Q: What surface of the target does the binder cover?
A: It covers a patch where greasy and charged residues sit side by side. The target is methyltransferase-like protein 21D from Mortierellaceae, and the sequence shown may be one domain of it. Helix residues Phe205, Met209 and Phe212 lie beside strand residues Phe221, Arg222, Asp223, Phe239 and Phe241, with Lys202 and the acidic pair Asp236 and Asp237 in nearby loops. The structures here are computer models, and every verdict of better or worse comes from predicted interface scores, not from measured affinity.

The target sequence: MDHIDLSSREYDFNKSSIEPLEIYEDPSGLFSTSSTSKRTLNILELGSGTGLVGLAIARMLSAAGVIARIVLTDKANVLPLLQRNMEKNHARGVELEARVLDWEAVSGIKAKATEKASNDSEEAKTSSIEAVSATGTESTAATQPVTTIAAPSTDDLVSTEWDLVILSDCIWFPALYAPLTGTLTRLLKPGSTSQLIVAFEKRNFSEEMEFFAALGKSFTFRDVKPEEQDPNYQSDDIFLFLCQRRP

Q: What does the binder look like at the outset?
A: It is a nanobody, a single antibody domain that grips with three loops, and numbering runs straight along each chain as shown. In the first loop, Ser30 hydrogen-bonds to target Asp223, Leu32 rests on Asp223, Phe239 and Phe241, and Tyr33 lies against Lys202 and Phe205. In the second, Phe52 covers Asp237 and Phe239, Ser56 hydrogen-bonds to Asp236, and Lys58 forms a salt bridge with Asp237. In the third, Phe98, Leu100, Leu109 and Glu111 meet the greasy patch.

The starting binder sequence: QVQLVESGGGLAKPGGSLRLSCVATGTIDSILYAGWYRQAPGKDRELVAEIFSSGSTKYADSVKGRFTISRDDAKNAVYLQMSDLKSEDTAVYYCNIFALVREGGETTLGEYWGQGTRVTVSS

This is the structural model for those sequences.
């Protein structure tokens, strides 16, 4: 819940006493050394929210001398705050970009209807509009933009071979599990060396288990052991998984 | 198959002690979370104590200072040391484990419950 409340939080690590996020040790070794080639790491974050996690990672990479590009993504309504926080938080050697990325749009999979799911209400609205003013106008629900911001293409994000994809605290709503896992399978392709890190706070293990059952069809995963994590920054309810796309 | 084997229940006098054990059998890669729950007759099951992979523990207010949860990952075991037992502690105690499990060469996530072990505290 606090992760979604973006209106009251701005971060400026250069002017603030907010400590860097130290929860994300480098369990995969992706951050550990500048390679001998000094190539740029490509990093994508899904559901960035305020950008706290992605910006903390940028600061850590900068301190380690790692050259990286980090693309922070969320839905259109989140982007103004995310962009503002990103612009206040520079990291030498790390290129930052904020983008819209909608899981339903990328996956082509709609969220499951909730218990209040009213399949009838959506269809009834479309039908009644067509019936009353049906003078040749088809239902435009499929072509209707759902955002107040133009929906730019994400084809370049899907075609990029990411070194790391980060999903932090994004498995709150079981209705979104299918669009989310569909998005992940498009971003991380079979046979690639891309890594996925999933971090989540325990809320309801039976629901979270459903997500990992769906994810496990396309990904292998292991937990990140406590000795692989910063001992001074351990939360009782935070779990970390390192995931890899199945061949 | 993963199975939880609970033991250590029984009859105790007020002020006494018991130690509950929960051993997970099967091909467990890691226990991510373990908890002890209890259910008195006619009541809902309630959390008593929990322990995370970090070693961090949490307790219900009614048992703080009297009960200690611990784990032994080498044995895939979780323990509940109960001291200063009270009649209100009378219940069936259930072990709950959330774990990565290897089965047939695949790793999966699973939630497991024991069958329960009875604790009776009476004078």
């Amino acid at each position: 819940m606090d992760h979604i409340d973006l209106s009251s939080r701005e971060y400026d690590f250069n002017k603030s006493s907010i400590e860097p996020l130290e929860i994300y040790e480098d369990p995969s070794g992706l951050f550990s050394t500048s390679s001998t080639s000094k190539r740029t790491l490509n990093i994508l974050e899904l559901g960035s929210g305020t950008g706290l996690v992605g910006l903390a990672i940028a600061r850590m990479l900068s301190a380690a001398g790692v050259i990286a590009r980090i693309v922070l993504t969320d839905k259109a309504n989140v982007l103004p705050l995310l962009q503002r926080n990103m612009e206040k938080n520079h990291a030498r050697g790390v290129e930052l970009e904020a983008r819209v990325l909608d899981w339903e749009a990328v996956s082509g999979i709609k969220a499951k209807a909730t218990e209040k799911a009213s399949n009838d209400s959506e269809e009834a609205k479309t039908s009644s509009i067509e019936a009353v003013s049906a003078t040749g106008t088809e239902s435009t629900a499929a072509t209707q933009p759902v955002t107040t911001i133009a929906a730019p293409s994400t084809d370049d994000l899907v075609s990029t071979e990411w070194d790391l994809v980060i999903l932090s605290d994004c498995i709150w709503f079981p209705a979104l599990y299918a669009p989310l896992t569909g998005t992940l399978t498009r971003l991380l392709k079979p046979g690639s060396t891309s890594q996925l890190i999933v971090a989540f706070e325990k809320r309801n293990f039976s629901e979270e288990m459903e997500f990992f059952a769906a994810l496990g069809k396309s990904f292998t995963f292991r937990d990140v052991k406590p000795e692989e994590q910063d001992p001074n920054y351990q939360s009782d309810d935070i779990f970390l998984f390192l995931c890899q796309r199945r061949p | 198959q993963v199975q939880l084997v609970e033991s250590g229940g029984g009859l105790a006098k007020p002020g006494g002690s018991l130690r509950l054990s929960c051993v997970a059998t099967g091909t467990i890669d890691s226990i991510l979370y373990a908890g002890w729950y209890r259910q008195a007759p006619g009541k809902d099951r309630e959390l008593v104590a929990e322990i995370f992979s970090s070693g961090s523990t949490k307790y219900a207010d009614s048992v703080k200072g009297r009960f200690t949860i611990s784990r032994d990952d080498a044995k895939n075991a979780v323990y509940l040391q109960m001291s200063d037992l009270k009649s209100e502690d009378t219940a069936v105690y259930y072990c709950n484990i959330f774990a990565l499990v290897r089965e047939g060469g695949e790793t999966t996530l699973g939630e497991y419950w024991g069958q329960g072990t009875r604790v009776t505290v009476s004078s």

Q: How does the variant with Leu109 to Ala and Glu111 to Asp bind the target compared with the best design so far, which is the starting binder?
A: It is predicted to bind more weakly, so the starting binder stays. Leu109 packs against target Met209 and Phe212, and Glu111 also lies on Met209. The variant has no reliably modelled pose, so its new contacts can't be read. Both changes shorten a side chain, which probably costs greasy contact at Leu109, but the two aren't tested apart.

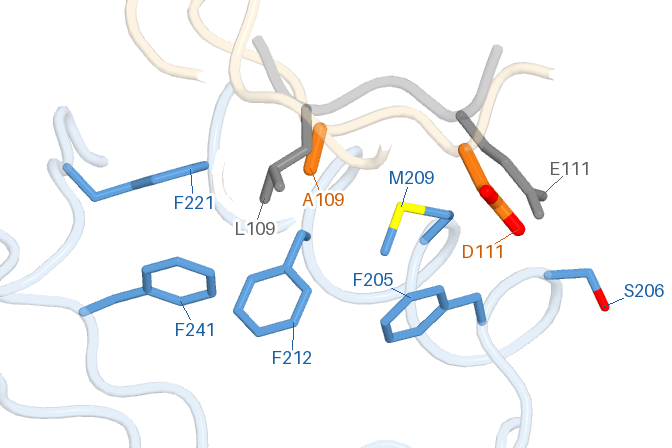
Leu109 to Ala and Glu111 to Asp near target Phe205, Met209, Phe212, Phe221 and Phe241, with the old side chains gray, the new ones orange and the target's residues blue. Each close-up shows one of several predicted models, with close polar atoms joined by dashes; a bond that most other predictions lack is treated as absent in the text.

Q: Next come Leu32 to Ile and Ser54 to Val. Relative to the best design so far, is this variant a tighter or a looser binder?
A: Looser, by prediction, and neither change is kept. Leu32 sits on target Asp223, Phe239 and Phe241, while Ser54 only grazes Pro226 and Gln234. Ile is as greasy as Leu but branches differently, so shape may matter here. Val also removes a polar group beside a polar loop. The model gives no dependable pose to decide between them.

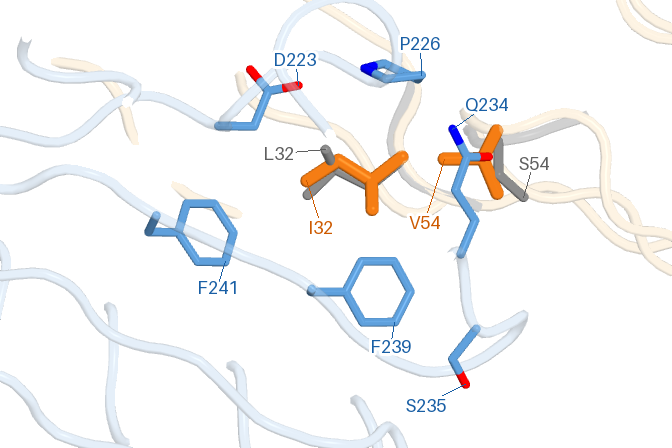
Leu32 to Ile and Ser54 to Val, laid onto the earlier design's pose, near target Asp223, Pro226, Gln234, Ser235, Phe239 and Phe241.

Q: Is binding lost with Tyr33 to Phe, Ser56 to Arg and Phe98 to Trp together?
A: Yes, a decline is predicted, and the best design so far is unchanged. Before the changes, Tyr33 touches target Lys202 and Phe205, Ser56 hydrogen-bonds to Asp236, and Phe98 fills in against Phe205 and Met209. All three positions carry contacts, and swapping them at once leaves no trustworthy pose. The result can't be pinned on any one of them.

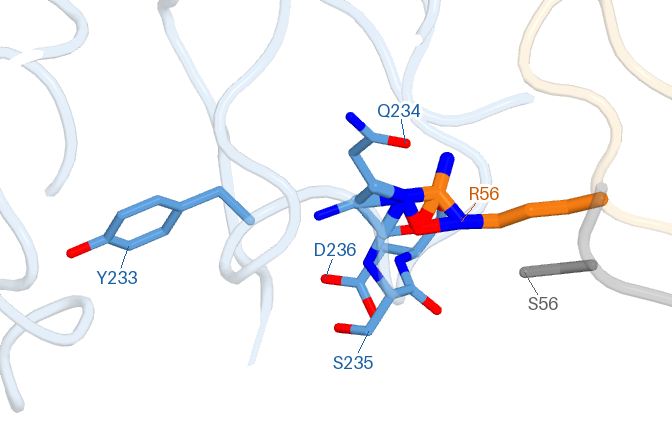
Ser56 to Arg near target Tyr233, Gln234, Ser235 and Asp236.

Q: Consider Lys58 to Tyr on its own. Does it raise, lower or preserve binding?
A: It lowers it, according to the prediction, so Lys58 remains. That residue's positive charge pairs with the negative charge of target Asp237. Tyr is neutral and can't form a salt bridge, which is the likely reason for the loss, although the variant's own pose is uncertain.

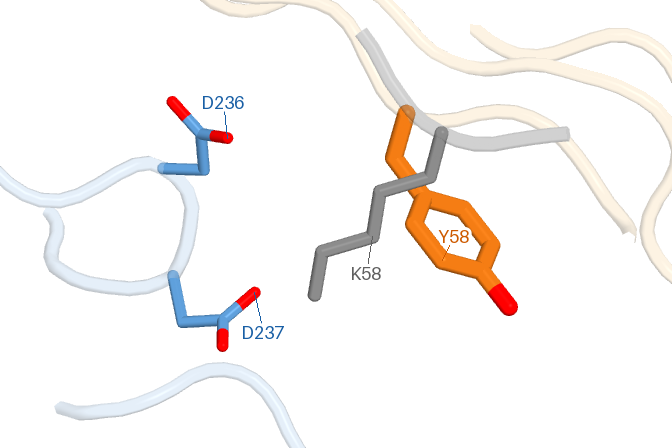
Lys58 to Tyr near target Asp236 and Asp237.

Q: Is the combination of Asp29 to Leu, Phe52 to Val and Ser53 to Asp an upgrade?
A: No, it is a predicted downgrade and isn't carried forward. Phe52 lies over target Asp237 and Phe239, whereas Asp29 and Ser53 make only marginal contact, with Lys225 and Pro226 respectively. Val is much smaller than Phe and lacks its ring, so lost coverage is a plausible cause. The new Asp53 also brings negative charge to an already acidic neighborhood, and the trial doesn't separate these effects.

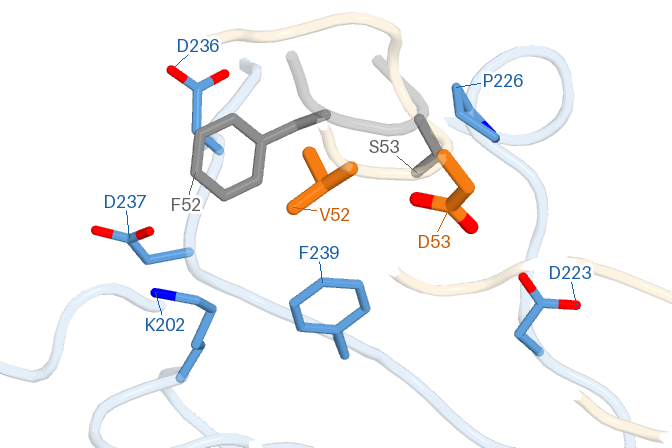
Phe52 to Val and Ser53 to Asp near target Lys202, Asp223, Pro226, Asp236, Asp237 and Phe239.

Q: Does the variant with Ser56 to Arg alone retain less affinity for the target than the best design so far?
A: Yes, it is expected to retain less, and Ser56 stays. This is a useful surprise, because a positive side chain facing target Asp236 sounds favorable. Ser56 already hydrogen-bonds to that residue, and the much bulkier Arg may not fit as well. Without a confident pose, the contacts don't settle the matter.

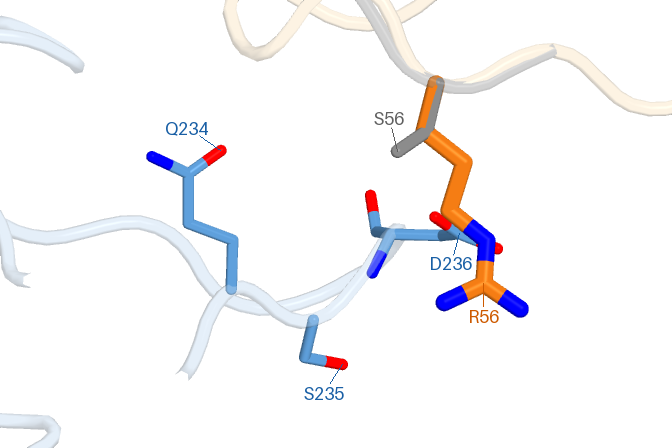
Ser56 to Arg, laid onto the earlier design's pose, near target Gln234, Ser235 and Asp236.

Q: How does the variant with Asp29 to Val, Ser30 to Gly and Tyr33 to Thr compare with the best design so far?
A: It is modelled as the weaker binder, and the first loop is left as it was. Gly has no side chain with which to replace Ser30, the partner of target Asp223. Thr is smaller than Tyr33, which covers Lys202 and Phe205. Either loss could contribute, and Asp29 touches Lys225 only slightly, but the three changes come as a package.

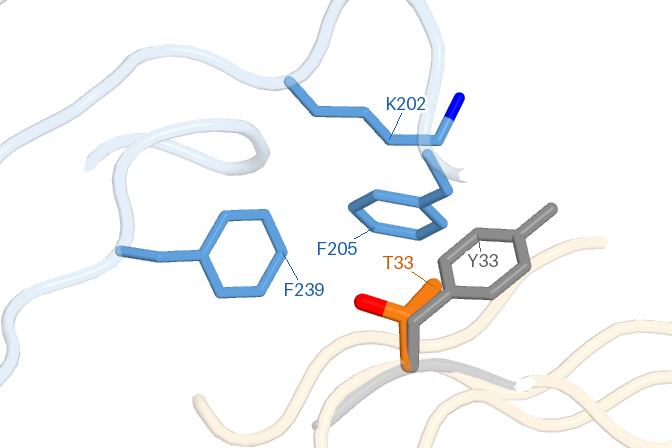
Tyr33 to Thr, laid onto the earlier design's pose, near target Lys202, Phe205 and Phe239.

Q: With Ser56 to Lys and Gly110 to Leu, is the variant a tighter or a looser binder?
A: Looser, the prediction says, so both original residues stay. Ser56 again gives up its place beside target Asp236, this time to Lys, another long, positive side chain. Gly110 has only a glancing contact with Met209, and Leu adds bulk there. Either change may be at fault, and the model offers no clear pose.

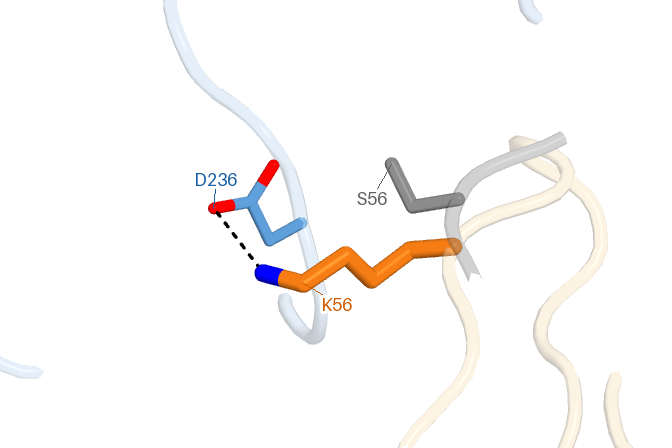
Ser56 to Lys near target Asp236.

Q: Is binding lost with Glu106 to Tyr and Glu111 to Leu?
A: No, it is gained, and by a large predicted margin; this variant becomes the best design so far. Glu106 has no steady partner, while Tyr106 lies against target Thr220, Arg246 and Pro247. Leu111 keeps the contact with Met209 and adds Phe205, where a greasy side chain plausibly suits better than a charged one. Phe98 also reaches Phe200, Phe239 and Phe241. In exchange, the Ser30 bond to Asp223 and Leu100's contact with Phe241 disappear. How much each change contributes is unknown.

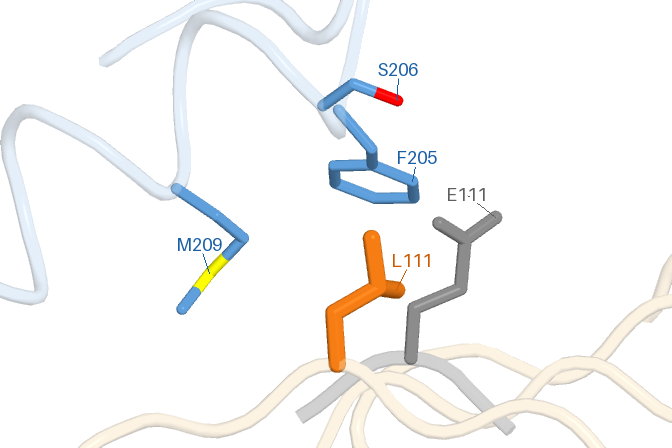
Glu111 to Leu near target Phe205, Ser206 and Met209.

Q: Consider Leu32 to Gly, Phe98 to Thr and Leu111 to Pro. Do they raise, lower or preserve binding?
A: They lower it severely in the prediction, and none is kept. Leu32, Phe98 and Leu111 all rest on the target's greasy patch, with Phe98 touching Phe200, Phe205, Met209, Phe239 and Phe241. Replacing them with smaller side chains probably strips away much of that cover. The share owed to each position can't be told.

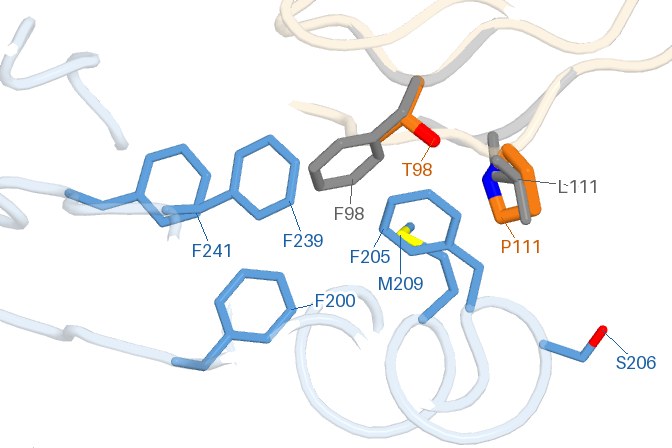
Phe98 to Thr and Leu111 to Pro, laid onto the earlier design's pose, near target Phe200, Phe205, Ser206, Met209, Phe239 and Phe241.

Q: Is the pair Glu50 to Asp and Phe52 to Ile an upgrade?
A: No, it is a steep downgrade by prediction, and the best design so far stands. Phe52 now covers target Asp236 and Phe239, and Glu50 lightly touches Lys202. Asp keeps the negative charge but is shorter. Ile is greasy but not aromatic, so the missing ring at position 52 is a reasonable suspect, though not a proven one.

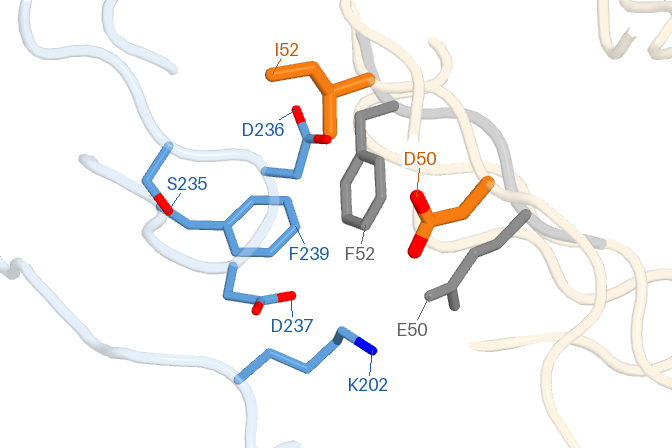
Phe52 to Ile and Glu50 to Asp near target Lys202, Ser235, Asp236, Asp237 and Phe239.

Q: Does the variant with Tyr106 to Phe and Leu111 to Phe retain less affinity than the best design so far?
A: Yes, it is predicted to hold less, so Tyr106 and Leu111 remain. The contacts hardly explain why. Phe106 still meets target Thr220, Arg246 and Pro247, and Phe111 keeps Phe205 and Met209 while adding Ser206. The lost hydroxyl at 106 or the larger ring at 111 may matter, but this trial can't say which.

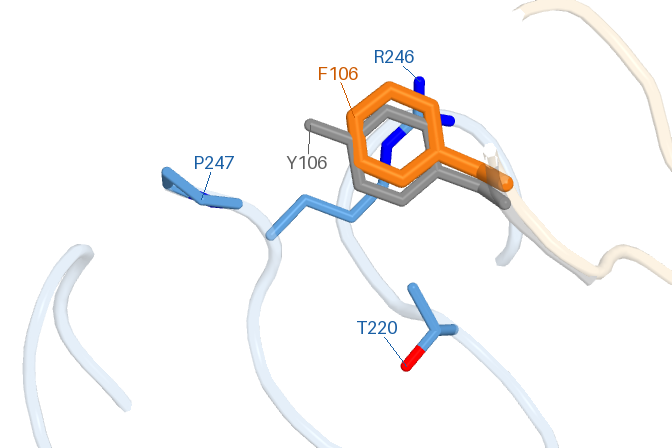
Tyr106 to Phe near target Thr220, Arg246 and Pro247.

Q: How does the variant with Leu109 to Pro alone bind compared with the best design so far?
A: It is predicted to bind more tightly, and Pro109 is carried forward. Pro109 touches the same target residues as Leu109 did in that design: Phe212, Phe221 and Phe241. Pro is greasy too and stiffens the backbone, which may help the loop hold its shape. Leu100 also gains contact with Arg222 and Phe241, while Asp29 comes close to the like-charged Asp223, a probable drawback.

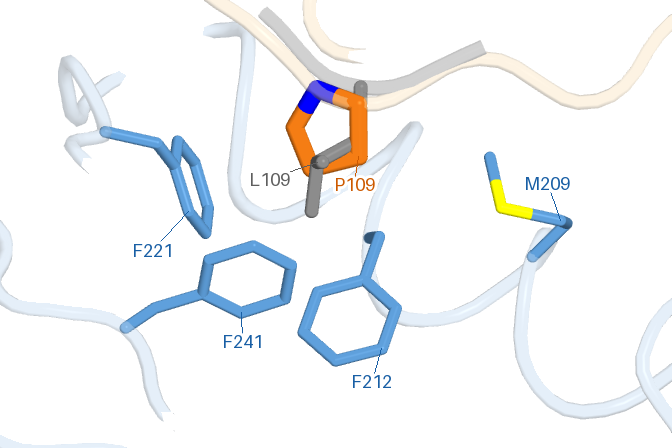
Leu109 to Pro near target Met209, Phe212, Phe221 and Phe241.

Q: With Tyr33 to Leu, Lys58 to Arg and Thr107 to Ala, is the variant a tighter or a looser binder?
A: Tighter, by prediction, and all three changes are adopted. Leu33 keeps target Phe205 and Phe239 but gives up Lys202. Arg58 preserves the salt bridge with Asp237. Ala107 loses its side-chain contact with Phe221, yet its backbone still hydrogen-bonds to Thr220 and Phe221. The strain between Asp29 and Asp223 is gone, which may help, as is Thr108's contact with Gly216. No single change can claim the gain.

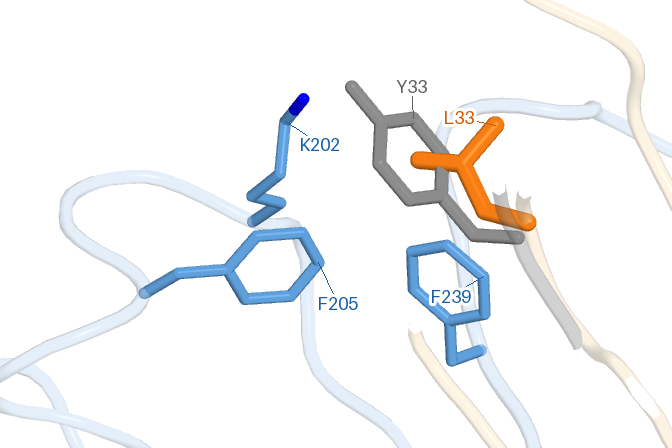
Tyr33 to Leu near target Lys202, Phe205 and Phe239.

Q: Which design ends up best overall?
A: It is this last variant, predicted to be far better than the starting binder. It combines Tyr33 to Leu, Lys58 to Arg, Glu106 to Tyr, Thr107 to Ala, Leu109 to Pro and Glu111 to Leu. Its modelled interface is confident, with Ser30 bonded to target Asp223 and both Ser54 and Ser56 bonded to Asp236.

The final binder sequence: QVQLVESGGGLAKPGGSLRLSCVATGTIDSILLAGWYRQAPGKDRELVAEIFSSGSTRYADSVKGRFTISRDDAKNAVYLQMSDLKSEDTAVYYCNIFALVREGGYATPGLYWGQGTRVTVSS

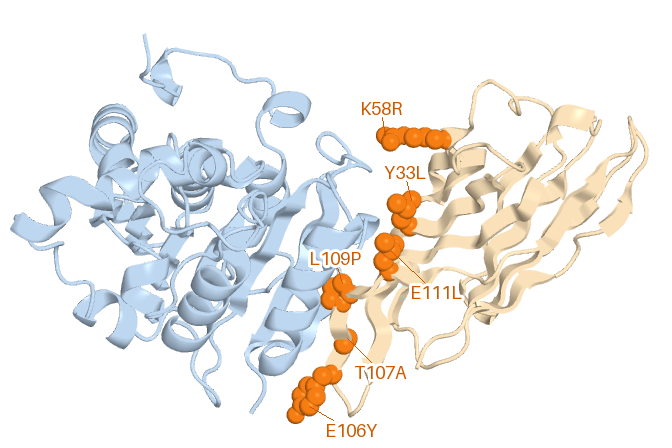
The whole final complex, with the target pale blue, the binder pale orange and the side chains that differ from the start shown as orange spheres.

Q: What does this target want from a binder?
A: The predictions favor a greasy third loop edged by polar and positive groups. Phe98, Leu100, Pro109 and Leu111 cover the patch around target Phe205, Met209, Phe221 and Phe241, helped by Leu32 and Leu33 from the first loop. At 111, Leu is favored over the Glu, Asp, Pro and Phe alternatives, though always alongside other changes. At 109, Pro does well by itself, while Ala appears only in a losing pair. Tyr106 suits the edge formed by Thr220, Arg246 and Pro247.

Near the acidic loop, position 58 wants a positive charge for Asp237: Tyr fails there alone, and Arg keeps the bridge. Position 56 favors small, polar Ser, since Arg fails alone and Lys fails in a pair. Position 52 seems to want Phe, as both Val and Ile appear in losing combinations. The things to avoid are trimming the greasy side chains, neutralizing position 58, and assuming that any positive charge near Asp236 will help.